The starting design is a nanobody of 112 residues set against a largely helical face of its target, an RGS domain-containing protein from Rhabditida. The structures and outcomes described here are computed predictions, plausible but untested by experiment. Numbering is sequential along each chain, with no antibody scheme applied.

Target: MVVCCFGHFLKGEFSDENVDFWIECEEFRKMKEGKKSTIQKAHSIYNKYIAEQSPKEVNLDSDTRAATKAALENGAKPNMFSLAQTRIEQLMAKDSYRRFFKIKIIPGSINK

Starting design: EVQLVESGGGLVQAGGSLRLSCVASGITIETHLMAWYRQPPGNERDWVATIYGDRPLYADSVKGRFTVSRDNAKNTLYLQMNSLEPEDTATYYCWDRKNRIWGQGTLVTVSS

Backbone model:
Amino acid sequence: MVVCCFGHFLKGEFSDENVDFWIECEEFRKMKEGKKSTIQKAHSIYNKYIAEQSPKEVNLDSDTRAATKAALENGAKPNMFSLAQTRIEQLMAKDSYRRFFKIKIIPGSINK
Amino acid sequence: EVQLVESGGGLVQAGGSLRLSCVASGITIETHLMAWYRQPPGNERDWVATIYGDRPLYADSVKGRFTVSRDNAKNTLYLQMNSLEPEDTATYYCWDRKNRIWGQGTLVTVSS
């Protein structure tokens, strides 16, 4: 069975929730503050990527999650995901290095 | 047909500079997330830099030294590499996320 091309694009190596989240945050910045659709989109992004055990949960510390939840409840301003997005940028800046180590580190081997 | 073609690689001494180009044909890359990856000899492919819209992102190992850019009129992605180090030696690939295609790669060798 063929899964959507976008959803398959970097499974296990290049695709991950971090890039998807980052893109959605960039698009969210462009949405008009105060619209119902903006608030609905903010909830969608939060429930998909930030809520604990969410389907595409990104790796965030508890303080960042709490700050983002509070920002969601405070009217879903266009910059509400900025802290989380910055944390994910920092993680992605290390992400190719971590993928490199995962690929190079075979069970029972510590040699690089 | 749809192609990405890298060029601009070569041999350079440490501290030097190179500019890589990735010319796209058969597709328009203006709205795509485009990226540079590199594969050091004997290692796996590492992410280097991404550009989406006007927003670039960089791996920590290249921040401040590399600049990704795009010329939409020429349908071309660039990577300006300054202050090159021997650890930057790799085959560099451009990648179009939307179509999940790679270029053939261009070899960069940085001698000490």

The nanobody's CDR2 lies across target W22 and its neighbours. There, binder Y52 hydrogen-bonds to E27, R55 forms salt bridges with E26 and E89, and L57 rests on W22 and E89. Binder L33, in CDR1, touches target I23, while R97, in CDR3, pairs with target D20. From the framework, W47 meets target M92 and D60 makes a backbone hydrogen bond with target A93. Every mutation is in the binder, and each mutant is compared with the working design, the best so far.

If Y52->F + A59->S were made, binding would probably be severely compromised. The model cannot place this mutant reliably. Y52 lies against target W22, I23 and E26, and phenylalanine keeps its ring but lacks the hydroxyl that bonds to E27. That loss is a plausible cause, since A59 only grazes the target, but the two mutations are not separated.

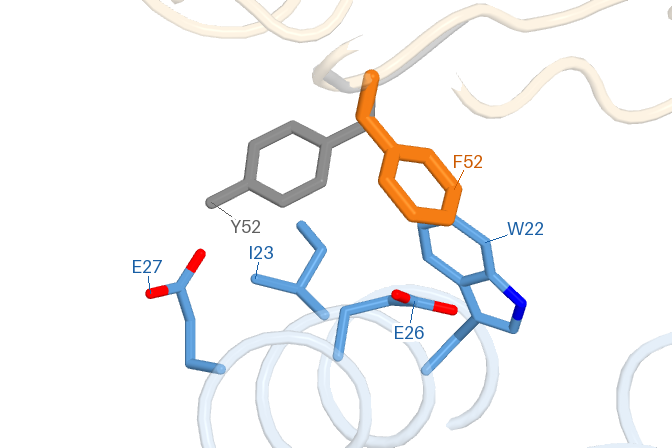
Y52->F laid onto the earlier pose beside target W22, I23, E26 and E27, with the old side chain gray, the new one orange and target residues blue. Dashes in these pictures mark polar contacts in a single prediction; a bond that most other predictions lack is treated as absent in the text.

What R97->I produces is much weaker predicted binding, with no dependable pose. Arginine covers target V19 and I23 with its stem and offers its charged tip to D20. Isoleucine could supply a greasy surface, but has nothing for the carboxylate.

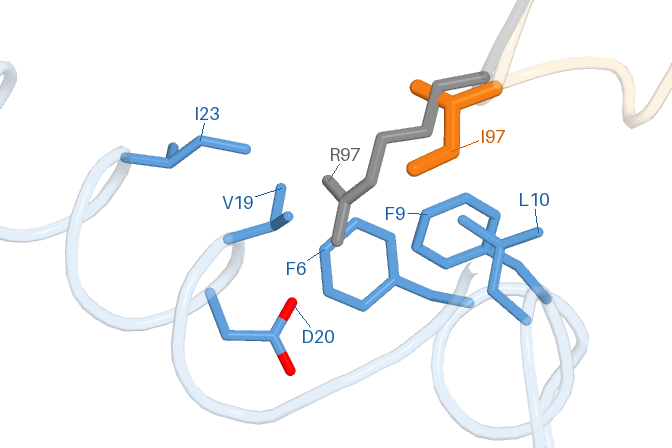
R97->I laid onto the earlier pose near target V19, D20 and I23.

Once R97->Y is introduced, the modelled interaction persists at about the same strength. In a shifted pose, tyrosine still covers target V19 and I23, and it hydrogen-bonds to D20 and the backbone of D16. A neutral hydrogen bond can apparently replace the salt bridge. With no gain, the working design keeps R97.

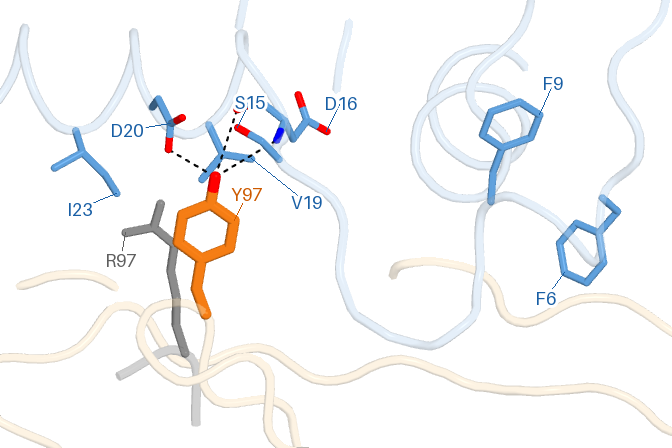
R97->Y with target D16, V19, D20 and I23.

Applied to this binder, L33->N is predicted to be highly detrimental. The contact between leucine and target I23 gives way to an uncertain pose. A polar amide is probably a poor partner for this hydrocarbon surface.

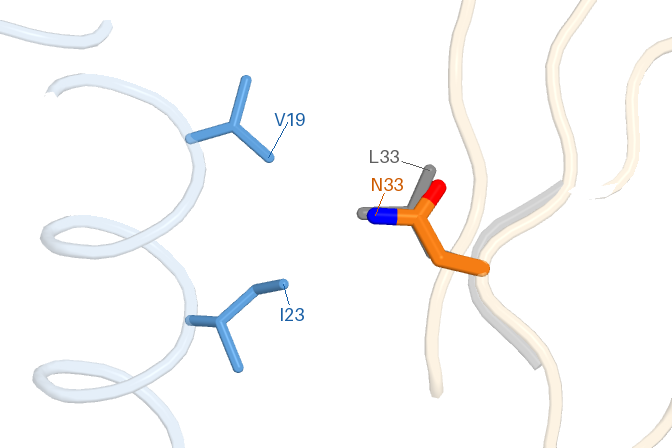
L33->N laid onto the earlier pose near target V19 and I23.

In the model, Y52->L appears to compromise binding badly, and no convincing complex forms. Leucine is hydrophobic, but offers neither a flat ring for target W22 and I23 nor a hydroxyl for E27.

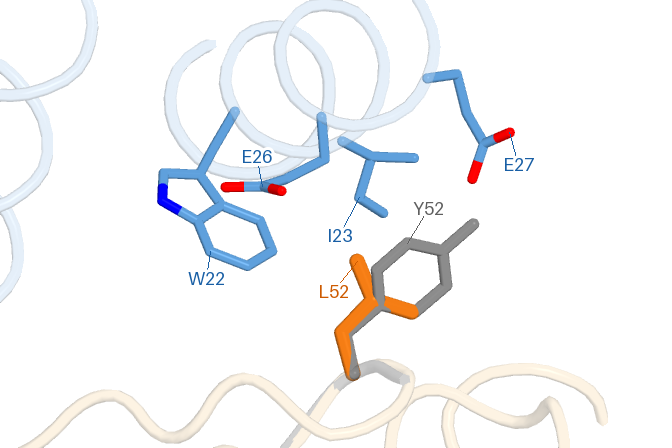
Y52->L laid onto the earlier pose beside target W22, I23, E26 and E27.

If T31->N + R55->K were made, binding would probably be little changed. Position 31 has no lasting target contact in either form. Lysine reproduces arginine's packing on target W22 and E26 and its salt bridges with E26 and E89, suggesting that either long cation serves. It also avoids the like charge of target R29, to no evident benefit, and the pair is not kept.

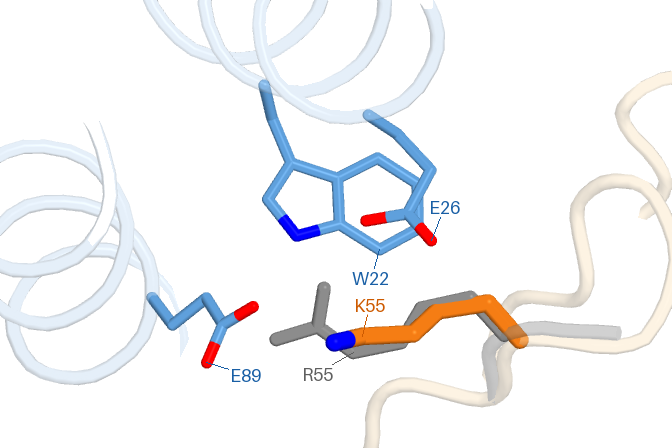
R55->K with target W22, E26 and E89, the old binder laid onto the new pose.

Y52->D produces far weaker predicted binding. The mutant finds no settled position, plausibly because aspartate removes the ring and brings a negative charge toward target E26 and E27.

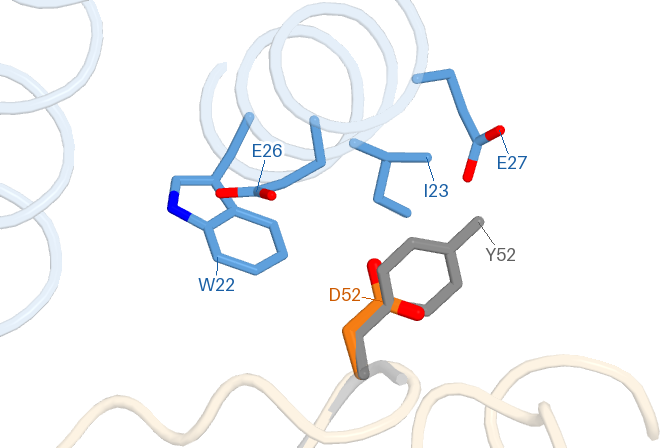
Y52->D laid onto the earlier pose beside target W22, I23, E26 and E27.

Once L33->F + R97->H is introduced, the predicted interaction strengthens. Where leucine reached only target I23, phenylalanine spans V19, W22 and I23. Histidine gives up I23 but stays on V19 and hydrogen-bonds to D20. The pose shifts, and binder R100 gains a salt bridge with target D16. Broader hydrophobic coverage may explain the gain, although this mutant cannot apportion the credit. Both mutations enter the working design.

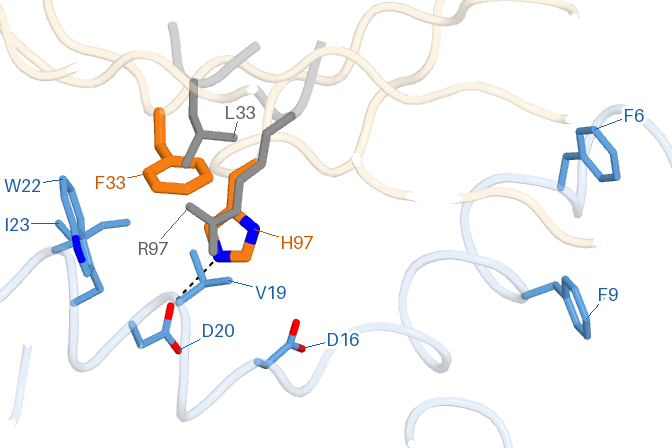
L33->F + R97->H with target D16, V19, D20, W22 and I23.

A59->F is predicted to be roughly neutral for binding. Alanine only brushes target A93, whereas phenylalanine lies along A93, K94 and D95. This largely polar stretch may offer little reward for an aromatic ring, and A59 stays.

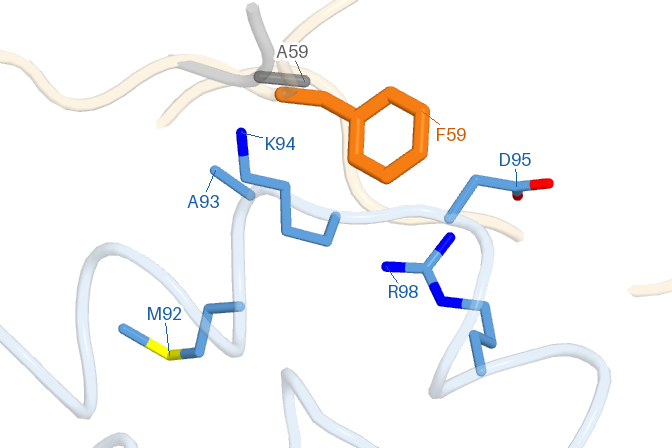
A59->F with target A93, K94 and D95.

By prediction, Y52->G greatly impairs binding, leaving no trustworthy pose. In the working design, tyrosine fits against target W22, I23, E26 and E27 and hydrogen-bonds to E27. Glycine has no side chain for any of these contacts and may also loosen the loop.

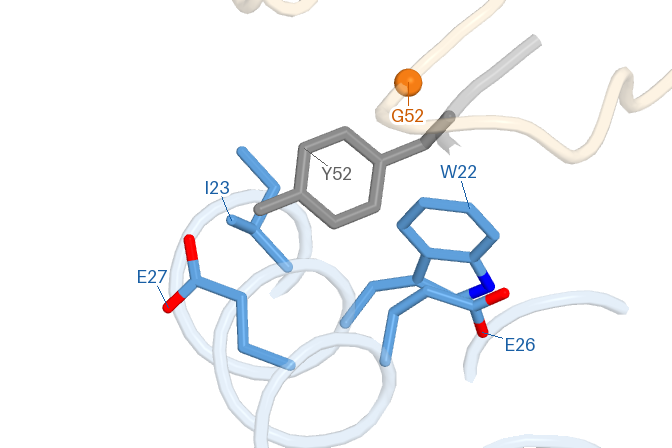
Y52->G with target W22, I23, E26 and E27.

If Y52->K + Y58->W were made, binding would probably suffer severely. Lysine might seem suited to target E26 and E27, yet the model finds no reliable arrangement. Tryptophan replaces a residue that scarcely reaches target A93 and may contribute, but the earlier single mutants suggest that losing Y52 is explanation enough.

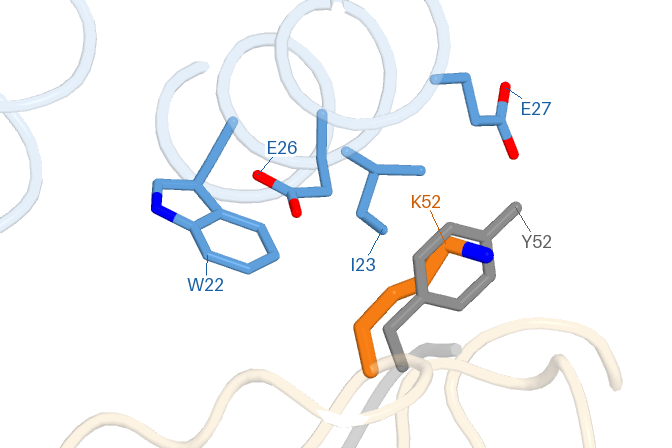
Y52->K with target W22, I23, E26 and E27.

What P56->T produces is tighter predicted binding. Neither residue makes a sustained contact with the target, so contacts do not explain the gain. The pose shifts, and replacing a rigid proline may let neighbouring R55 and L57 settle differently. The working design takes on T56.

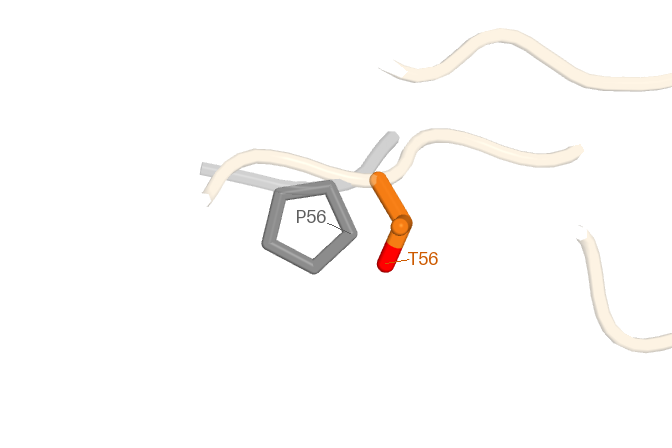
P56->T, with no target residue close enough to be drawn.

Once Y52->D + R100->H is introduced, the modelled interaction weakens sharply and the pose becomes indeterminate. Binder R100, by now paired with target D20, is exchanged for a shorter, mostly uncharged residue. Because Y52->D was already very damaging alone, this says little about histidine at 100.

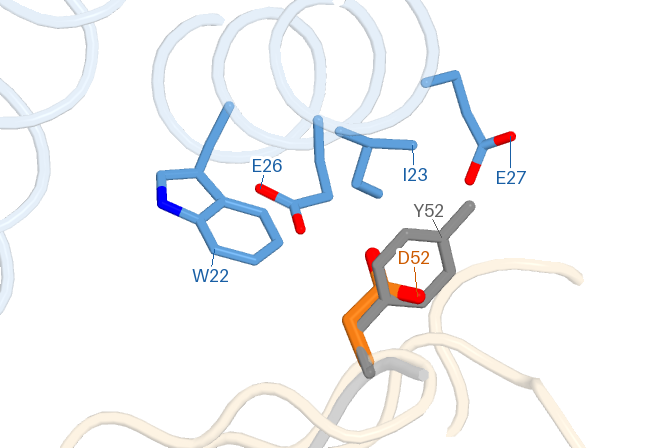
Y52->D laid onto the earlier pose beside target W22, I23, E26 and E27.

Applied to the working design, R55->Y + I101->F is predicted to be strongly detrimental, with no credible placement. Tyrosine cannot make arginine's salt bridges with target E26 and E89. As I101 has no regular target contact, the lost charge is the likelier cause, though an effect of F101 is not excluded.

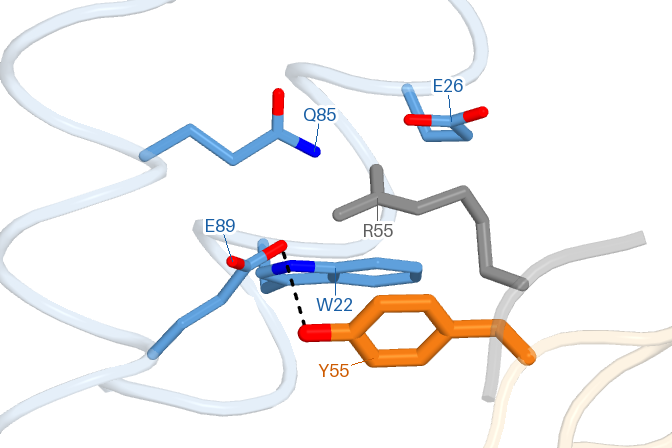
R55->Y with target W22, E26, Q85 and E89.

In the model, F33->L + N99->V appears to compromise binding. Leucine here reaches the same target residues as phenylalanine, V19, W22 and I23, while V99 makes a marginal new contact with target K11. The smaller side chain may fill the site at 33 less well, but the contacts do not settle which mutation is responsible.

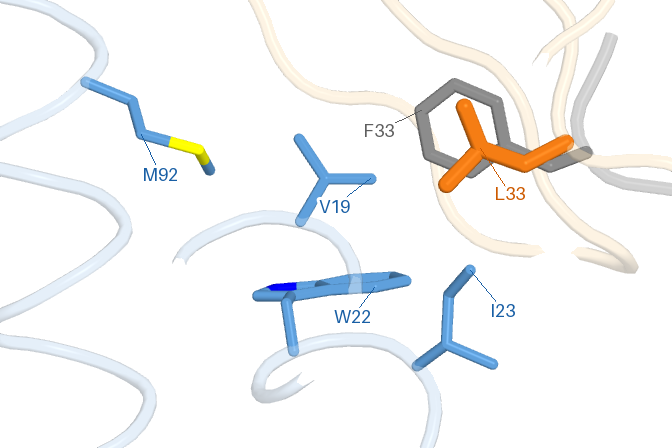
F33->L with target V19, W22, I23 and M92.

If L57->A were made, binding would probably be much poorer. Alanine still touches target E89 but no longer reaches W22. Leucine's length seems necessary to cover the tryptophan, and a new contact between binder H97 and target I23 does not compensate.

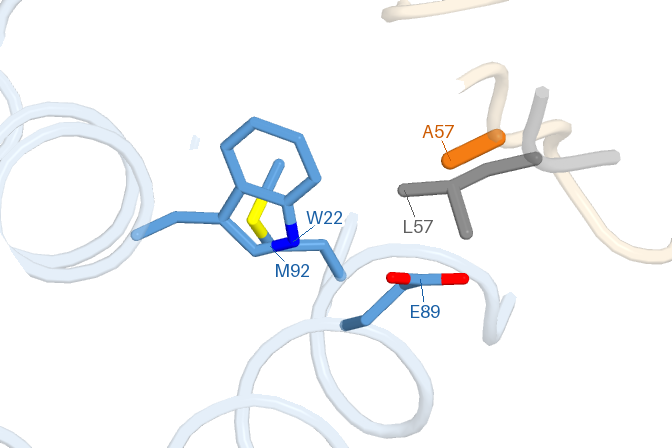
L57->A with target W22, E89 and M92.

T50->S produces tighter predicted binding. Neither side chain is in steady contact with the target. Removing a methyl group near Y52 in the chain may ease the seating of CDR2, and the pose does shift, but this is conjecture. S50 joins the working design.

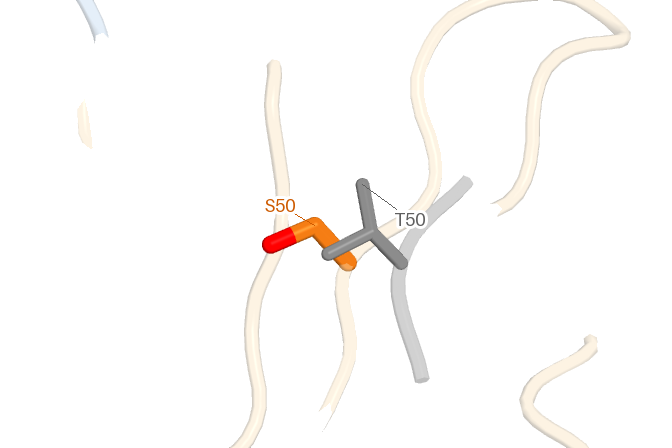
T50->S, with no target residue close enough to be drawn.

Once Y58->V + R100->V is introduced, the predicted interaction weakens. Position 58 remains at the fringe of target A93, while V100 loses arginine's salt bridge with D20 and makes no lasting contact in its place. The missing charge pair is the more evident explanation, though it is not isolated.

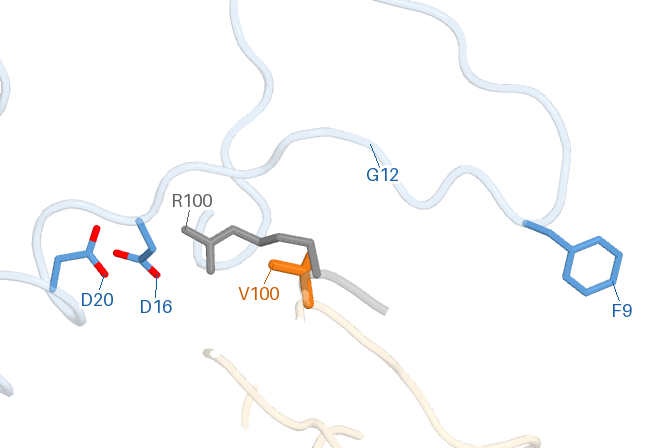
R100->V with target F9, G12, D16 and D20.

F33->V is predicted to be very detrimental to binding. Valine retains target I23 but falls short of V19 and W22. Hydrophobic character alone seems insufficient here: the side chain must also be large enough to span the patch.

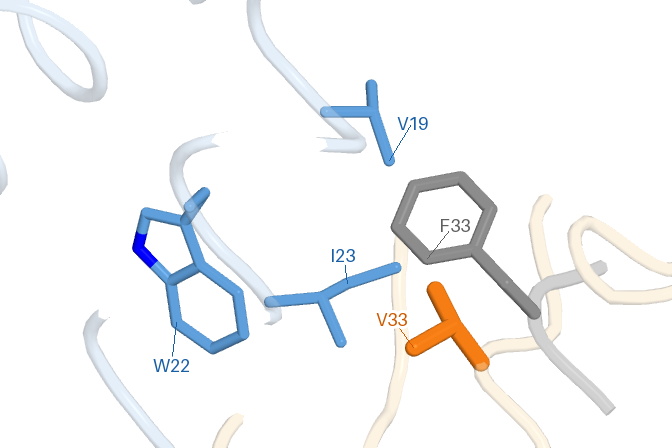
F33->V with target V19, W22 and I23.

The best design overall carries L33->F + T50->S + P56->T + R97->H. It is predicted to bind far better than the starting design, and its interface is modelled with confidence.

Final design: EVQLVESGGGLVQAGGSLRLSCVASGITIETHFMAWYRQPPGNERDWVASIYGDRTLYADSVKGRFTVSRDNAKNTLYLQMNSLEPEDTATYYCWDHKNRIWGQGTLVTVSS

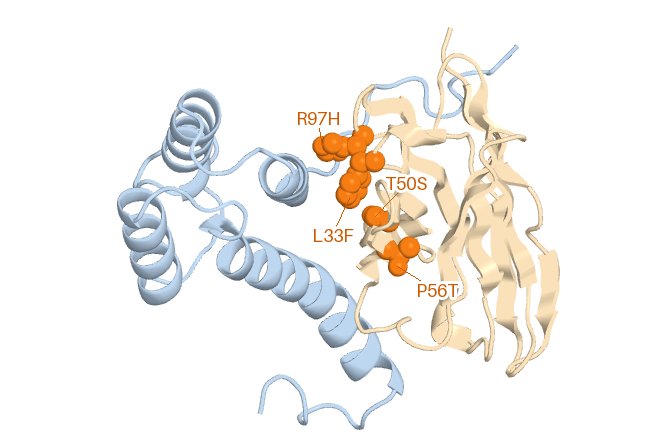
The final complex, with the target pale blue, the binder pale orange and the side chains that differ from the start as orange spheres.

The predictions favor a binder that covers the target's hydrophobic V19, W22 and I23 while pairing with the acids around them. Binder position 33 needs a large nonpolar side chain, preferably phenylalanine, and 57 needs leucine's reach to W22. Position 52 calls for tyrosine, which combines a ring with a hydrogen bond to E27; every mutant lacking it fares far worse.

Around this core, the model favors arginine or lysine at 55 for target E26 and E89, a hydrogen-bond donor such as histidine, tyrosine or arginine at 97 for D20, and probably arginine at 100 for the same acid. Framework W47 and D60 retain their contacts with target M92 and A93, although neither is tested. Serine at 50 and threonine at 56 are preferred, apparently for indirect reasons, while extra bulk at 59 earns nothing. The changes to avoid are small or polar residues at 33, a shortened side chain at 57, any of the tested replacements for Y52, and side chains that leave the target's carboxylates without a partner.